# An antibody Fv against a halobacterial DUF2249 protein

The starting design is an antibody Fv that sits with both its heavy chain (HC) and light chain (LC) against a DUF2249 domain-containing protein from Halobacteria. Structures and outcomes here come from computed predictions, not from measurements.

Target sequence: MNVQVMPATTIDLRETPPPERHSKIHDSFEALSSGETLRIINDHEPKPLFYEMQAEVEAFDAANYQCEQDGPQKFVADLPKQ

Starting design: VH: EVQLVESGAEVKKPGSSVKVSCMASGGTSNKYVFSWVRQAPGQGLEWMGGIYHRFNYSNYAQKFQGRVTITADASTSTVYMELSSLRSEDTAVYYCARGPDYYRRSSGIRGMPVWGQGTTVTVSS VL: QSALTQPASLSGSPGQSITISCSGSSSNAKLIAYVSWYQQHPGKAPKLIIYDASKRLSGVSDRLSGSKSGTTASLTISGLQAEDEADYYCSSAENEYTWVFGGGTKLTVL

Numbering runs sequentially along each chain. Antibody residues are marked HC or LC, and all others belong to the target.

LC Tyr34 lies across target Pro17, Pro19 and Glu20, while LC Glu96 pairs with Arg21 and LC Tyr97 meets His22 and His44. The second HC binding loop, CDR-H2, covers the helical stretch from Lys47 to Glu56. Each mutant is built from and compared with the working design, the best so far.

## The target's prolines and His22

The first mutant has aspartate in place of HC Tyr52 and proline in place of LC Leu57. It is expected to bind about as well, so the starting design stays. HC position 52 gives up its packing on Pro48, which suggests that contact is dispensable. LC position 57 has no lasting contact either way.

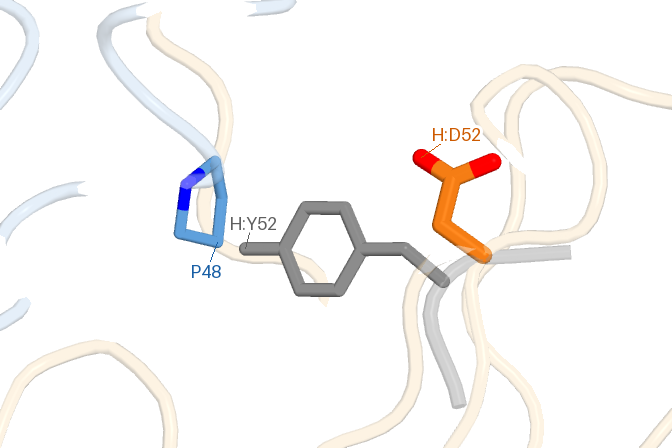
Aspartate (orange) in place of HC Tyr52 (gray), with target Pro48 (blue). These views use one predicted model apiece and draw its polar contacts as dashes; a bond that most other predictions lack is treated as absent in the text.

With histidine in place of LC Tyr34 and aspartate in place of LC Ala93, a weaker binder is expected. Histidine preserves the tyrosine's contacts, but aspartate only grazes Pro18, where alanine packed, and LC Glu96 loses its salt bridge to Arg21. A charge may suit that proline poorly, though the replacements cannot be judged separately.

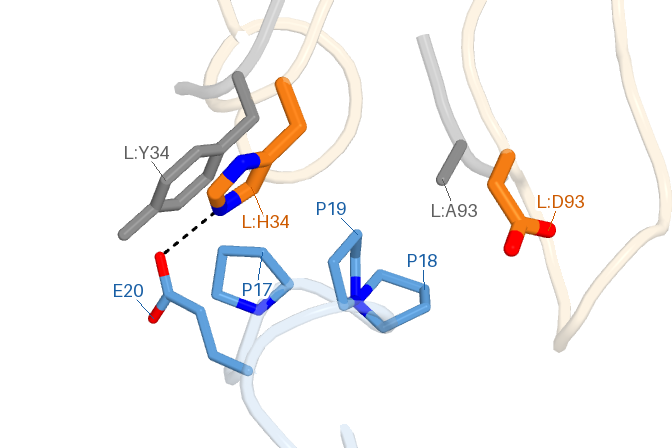
Histidine in place of LC Tyr34 and aspartate in place of LC Ala93, with target Pro17 through Glu20.

Arginine in place of HC Tyr52, with threonine in place of HC Tyr103, is expected to give a stronger binder, and both enter the working design. The arginine only brushes Pro48. The threonine packs against His22 and makes a backbone hydrogen bond with it, whereas tyrosine hardly reached Glu52. Nearby, HC Arg104 gains salt bridges to Glu52 and Glu56, and HC Arg105 to Glu30. Better charge pairing may explain the gain, but neither replacement can claim it alone.

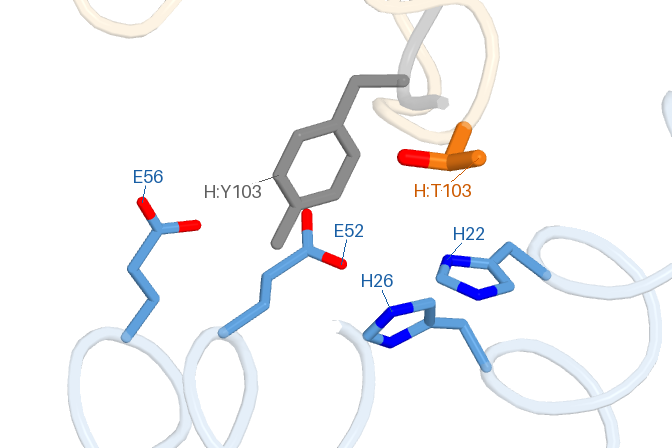
Threonine in place of HC Tyr103, with target His22, His26, Glu52 and Glu56.

Tryptophan in place of LC Tyr34 makes for a weaker predicted binder. The hydrogen bond to Glu20 survives, but packing on Pro17 goes, as does that of LC Lys30 on Glu15. The larger ring probably fits this surface less well.

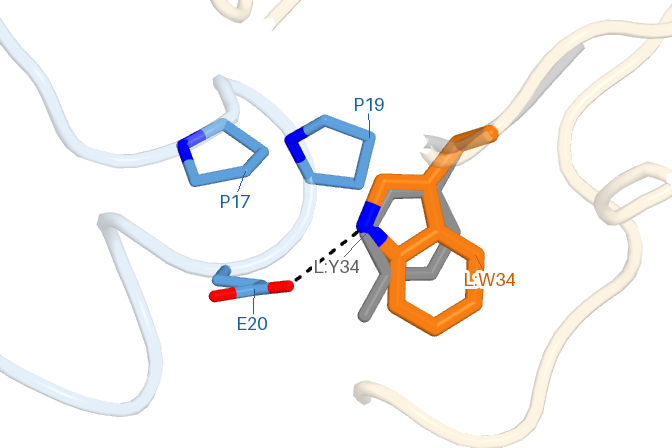
Tryptophan in place of LC Tyr34, with target Pro17, Pro19 and Glu20.

## The acidic helix and the surfaces beside it

A mutant with tyrosine in place of HC Arg104 and glutamate in place of LC Tyr97 is expected to bind much as before, and is not kept. The new tyrosine trades salt bridges for packing on Glu52 and Glu56 and a hydrogen bond to Glu56. The glutamate keeps His44 and Pro48, hydrogen bonding to His44 instead of His22 and the Leu49 backbone. The effects could be small or could cancel.

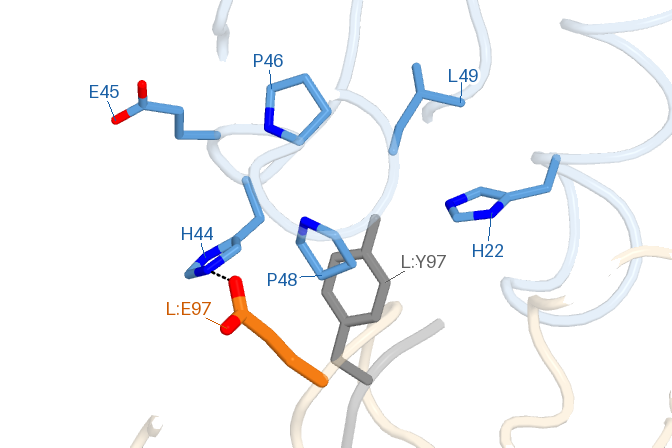
Glutamate in place of LC Tyr97, with target His22, His44, Pro48 and Leu49.

When tyrosine in place of HC Arg104 comes with arginine in place of LC Tyr34, a far weaker binder is expected. The complex cannot be modelled reliably, so no new contacts are available to explain why.

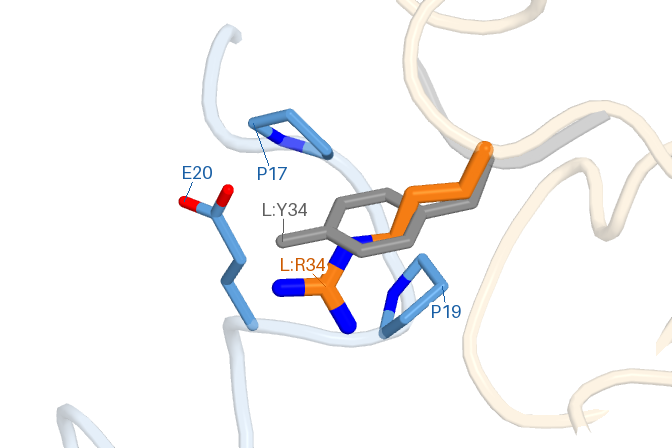
Arginine in place of LC Tyr34, overlaid on the earlier design's pose, with target Pro17, Pro19 and Glu20.

Leucine in place of HC Arg104 and phenylalanine in place of LC Tyr97 yield a much weaker predicted binder. Leucine loses the salt bridges to Glu52 and Glu56. Phenylalanine still rests on His22 and Pro48 but, lacking a hydroxyl, forfeits tyrosine's hydrogen bonds. Stripping polar contacts from both sites is a plausible cause.

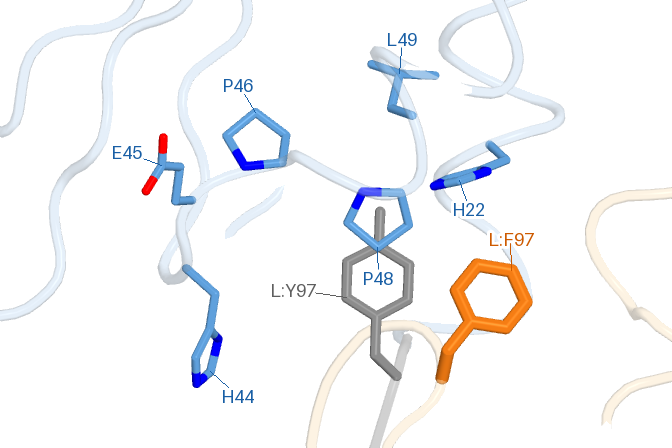
Phenylalanine in place of LC Tyr97, with target His22, His44, Pro48 and Leu49.

The next mutant carries phenylalanine in place of HC Arg54 and arginine in place of HC Tyr57, and is expected to be a far weaker binder. HC position 54 loses its salt bridge to Glu56, while HC position 57 keeps Tyr51 but leaves Lys47 and Pro48. Either loss could loosen the hold on the helix.

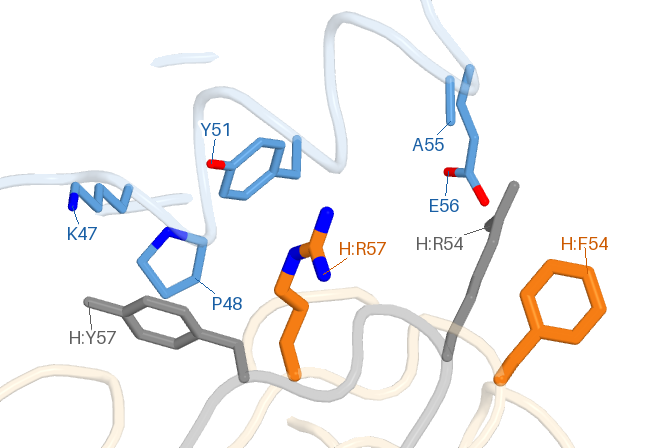
Phenylalanine in place of HC Arg54 and arginine in place of HC Tyr57, with target Lys47, Pro48, Tyr51 and Glu56.

Lysine in place of HC Arg104 leaves predicted binding about level, so arginine stays. Lysine bridges to the same Glu52 and Glu56, suggesting that either positive side chain serves.

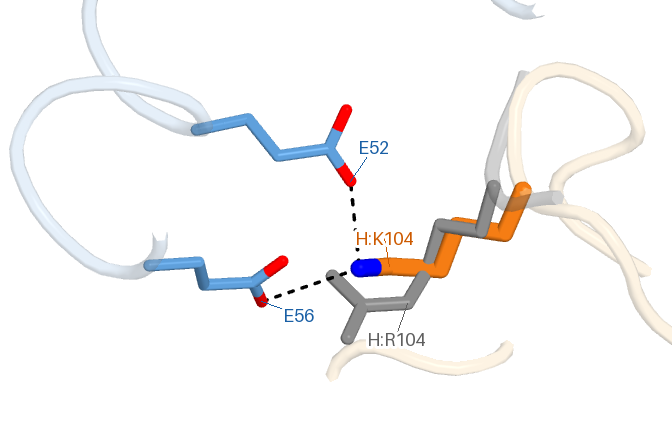
Lysine in place of HC Arg104, with target Glu52 and Glu56.

## Around Pro19 and Pro48

With lysine in place of HC Tyr102 and leucine in place of LC Tyr34, the expectation is a far weaker binder. Both original rings lay against Pro19, and LC Tyr34 also hydrogen bonded to Glu20. Their removal may matter, but the mutant's placement is too uncertain to tell.

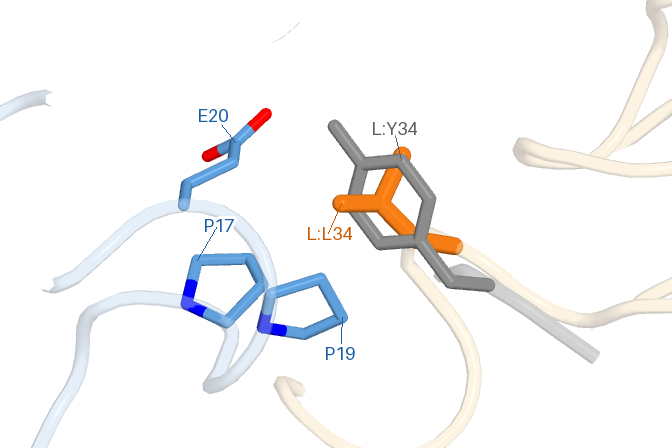
Leucine in place of LC Tyr34, with target Pro17, Pro19 and Glu20.

Tyrosines in place of HC Thr103 and HC Arg110 are expected to give a comparable binder, and neither is adopted. HC Tyr110 rests on Pro19 as arginine did. HC Tyr103 lacks the backbone hydrogen bond with His22 but reaches His26, Leu49 and Glu52, while HC Arg105 loses Glu30. Gains and losses may balance.

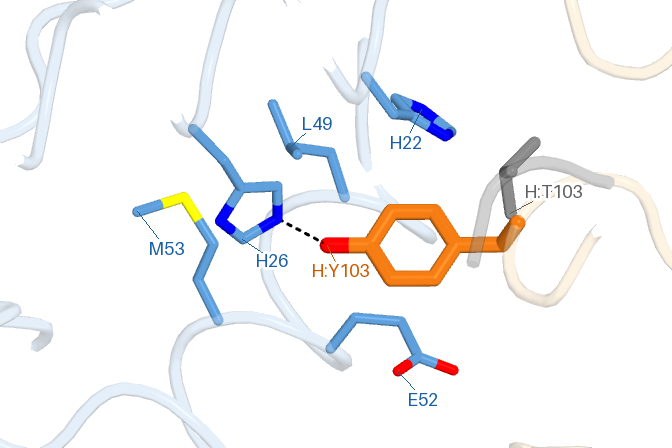
Tyrosine in place of HC Thr103, with target His22, His26, Leu49 and Glu52.

Phenylalanine in place of HC Arg52 is expected to make a weaker binder. The ring packs on Pro48 more fully than arginine, yet HC Arg104 loses its salt bridge to Glu52. That indirect loss may outweigh the added packing.

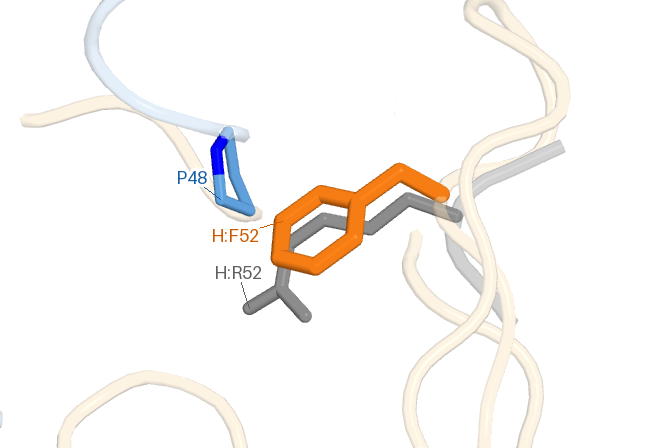
Phenylalanine in place of HC Arg52, with target Pro48.

## Along the LC loops

Valine in place of LC Glu94 brings no clear change in predicted binding and is set aside. Both side chains merely skim Pro18, so the position seems peripheral, although LC Tyr97 loses its hydrogen bond to the Leu49 backbone.

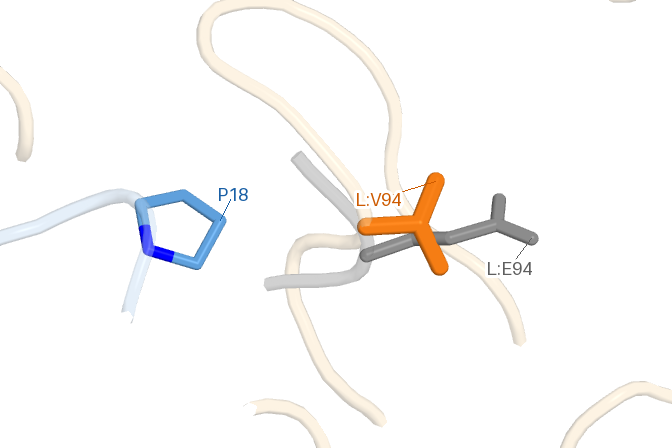
Valine in place of LC Glu94, with target Pro18.

Glutamate in place of LC Tyr97, now on its own, is expected to give a stronger binder and joins the working design. It keeps the packing on His44 and Pro48 but leaves His22 and Leu49, and HC Thr103 gains a hydrogen bond to His22. A smaller, acidic side chain may suit these histidines, though the contacts do not fully explain the gain. In hindsight, tyrosine at HC position 104 probably offset this benefit earlier.

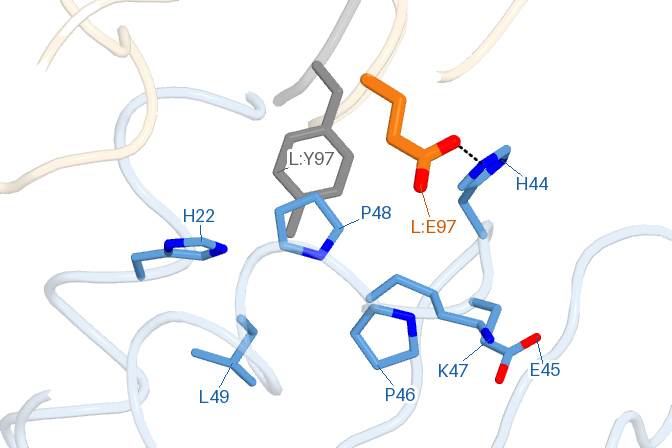
Glutamate in place of LC Tyr97, with target His22 and His44 through Leu49.

For leucine in place of LC Ala33, a weaker binder is predicted. Alanine sits against Pro17, whereas leucine scarcely meets it, and the bridge from HC Arg104 to Glu52 disappears. The extra bulk may shift how the antibody sits.

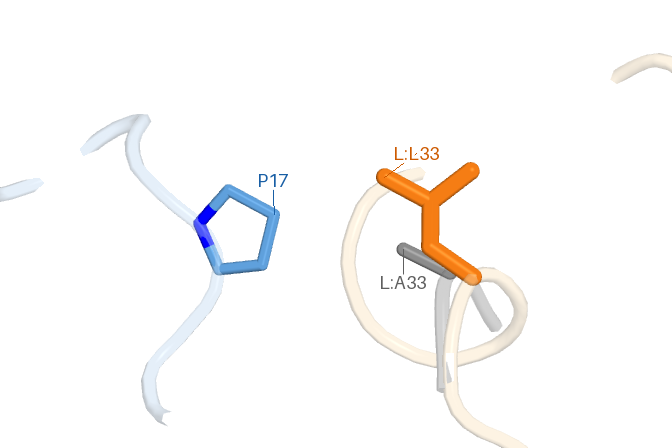
Leucine in place of LC Ala33, with target Pro17.

Lysine in place of HC Tyr102, with phenylalanine in place of LC Tyr34, is expected to produce a far weaker binder. Phenylalanine retains the packing but cannot hydrogen bond to Glu20, and lysine loses a marginal contact with Pro19. The hydrogen bond from HC Thr103 to His22 and the bridge from HC Arg104 to Glu52 also go. The missing LC hydroxyl may contribute, but its effect is not isolated.

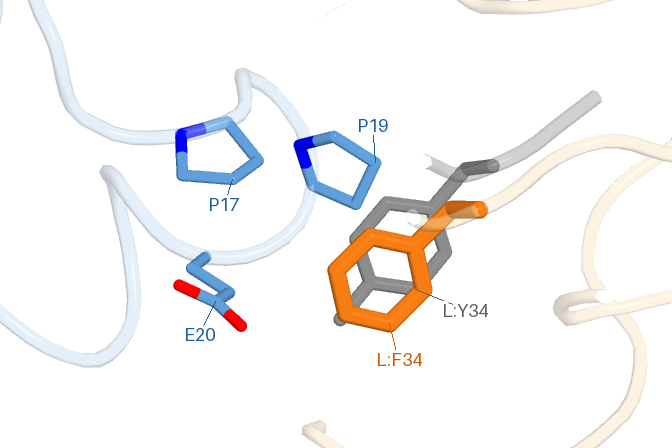
Phenylalanine in place of LC Tyr34, with target Pro17, Pro19 and Glu20.

## The whole interface

The best design has arginine in place of HC Tyr52, threonine in place of HC Tyr103 and glutamate in place of LC Tyr97. It is expected to be a far stronger binder than the start, and its interface is modelled with confidence.

Final design: VH: EVQLVESGAEVKKPGSSVKVSCMASGGTSNKYVFSWVRQAPGQGLEWMGGIRHRFNYSNYAQKFQGRVTITADASTSTVYMELSSLRSEDTAVYYCARGPDYTRRSSGIRGMPVWGQGTTVTVSS VL: QSALTQPASLSGSPGQSITISCSGSSSNAKLIAYVSWYQQHPGKAPKLIIYDASKRLSGVSDRLSGSKSGTTASLTISGLQAEDEADYYCSSAENEETWVFGGGTKLTVL

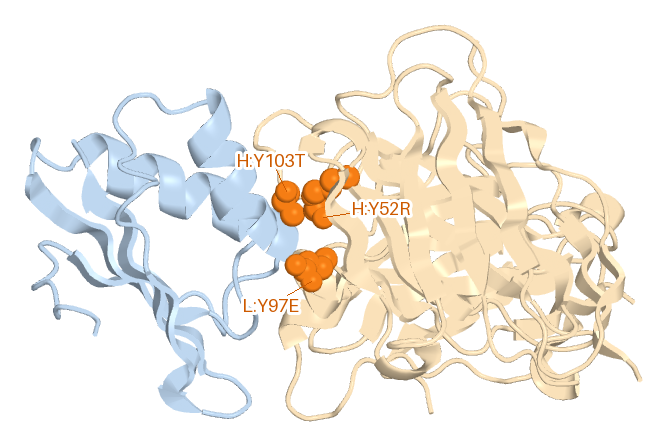
The final complex, with the target pale blue, the antibody pale orange and side chains that differ from the start as orange spheres.

The predictions favor positive side chains facing the target's acidic helices: HC Arg54 at Glu56, arginine or lysine at HC position 104 for Glu52 and Glu56, and HC Arg105 at Asp27. Aromatic HC Phe55 and HC Tyr57 supply packing around Tyr51. On the proline-rich stretch, they favor small LC Ala33 and LC Tyr34, which combines a ring for the prolines with a hydroxyl for Glu20. Around Arg21, His22 and His44, they favor polar partners in LC Glu96, LC Glu97 and HC Thr103.

They weigh against added bulk at LC position 33, phenylalanine at HC position 52, and combinations that exchange salt-bridging arginines for purely hydrophobic side chains. They also favor leaving LC Tyr34 alone: every mutant that replaces it is a weaker predicted binder, although only tryptophan is tested by itself.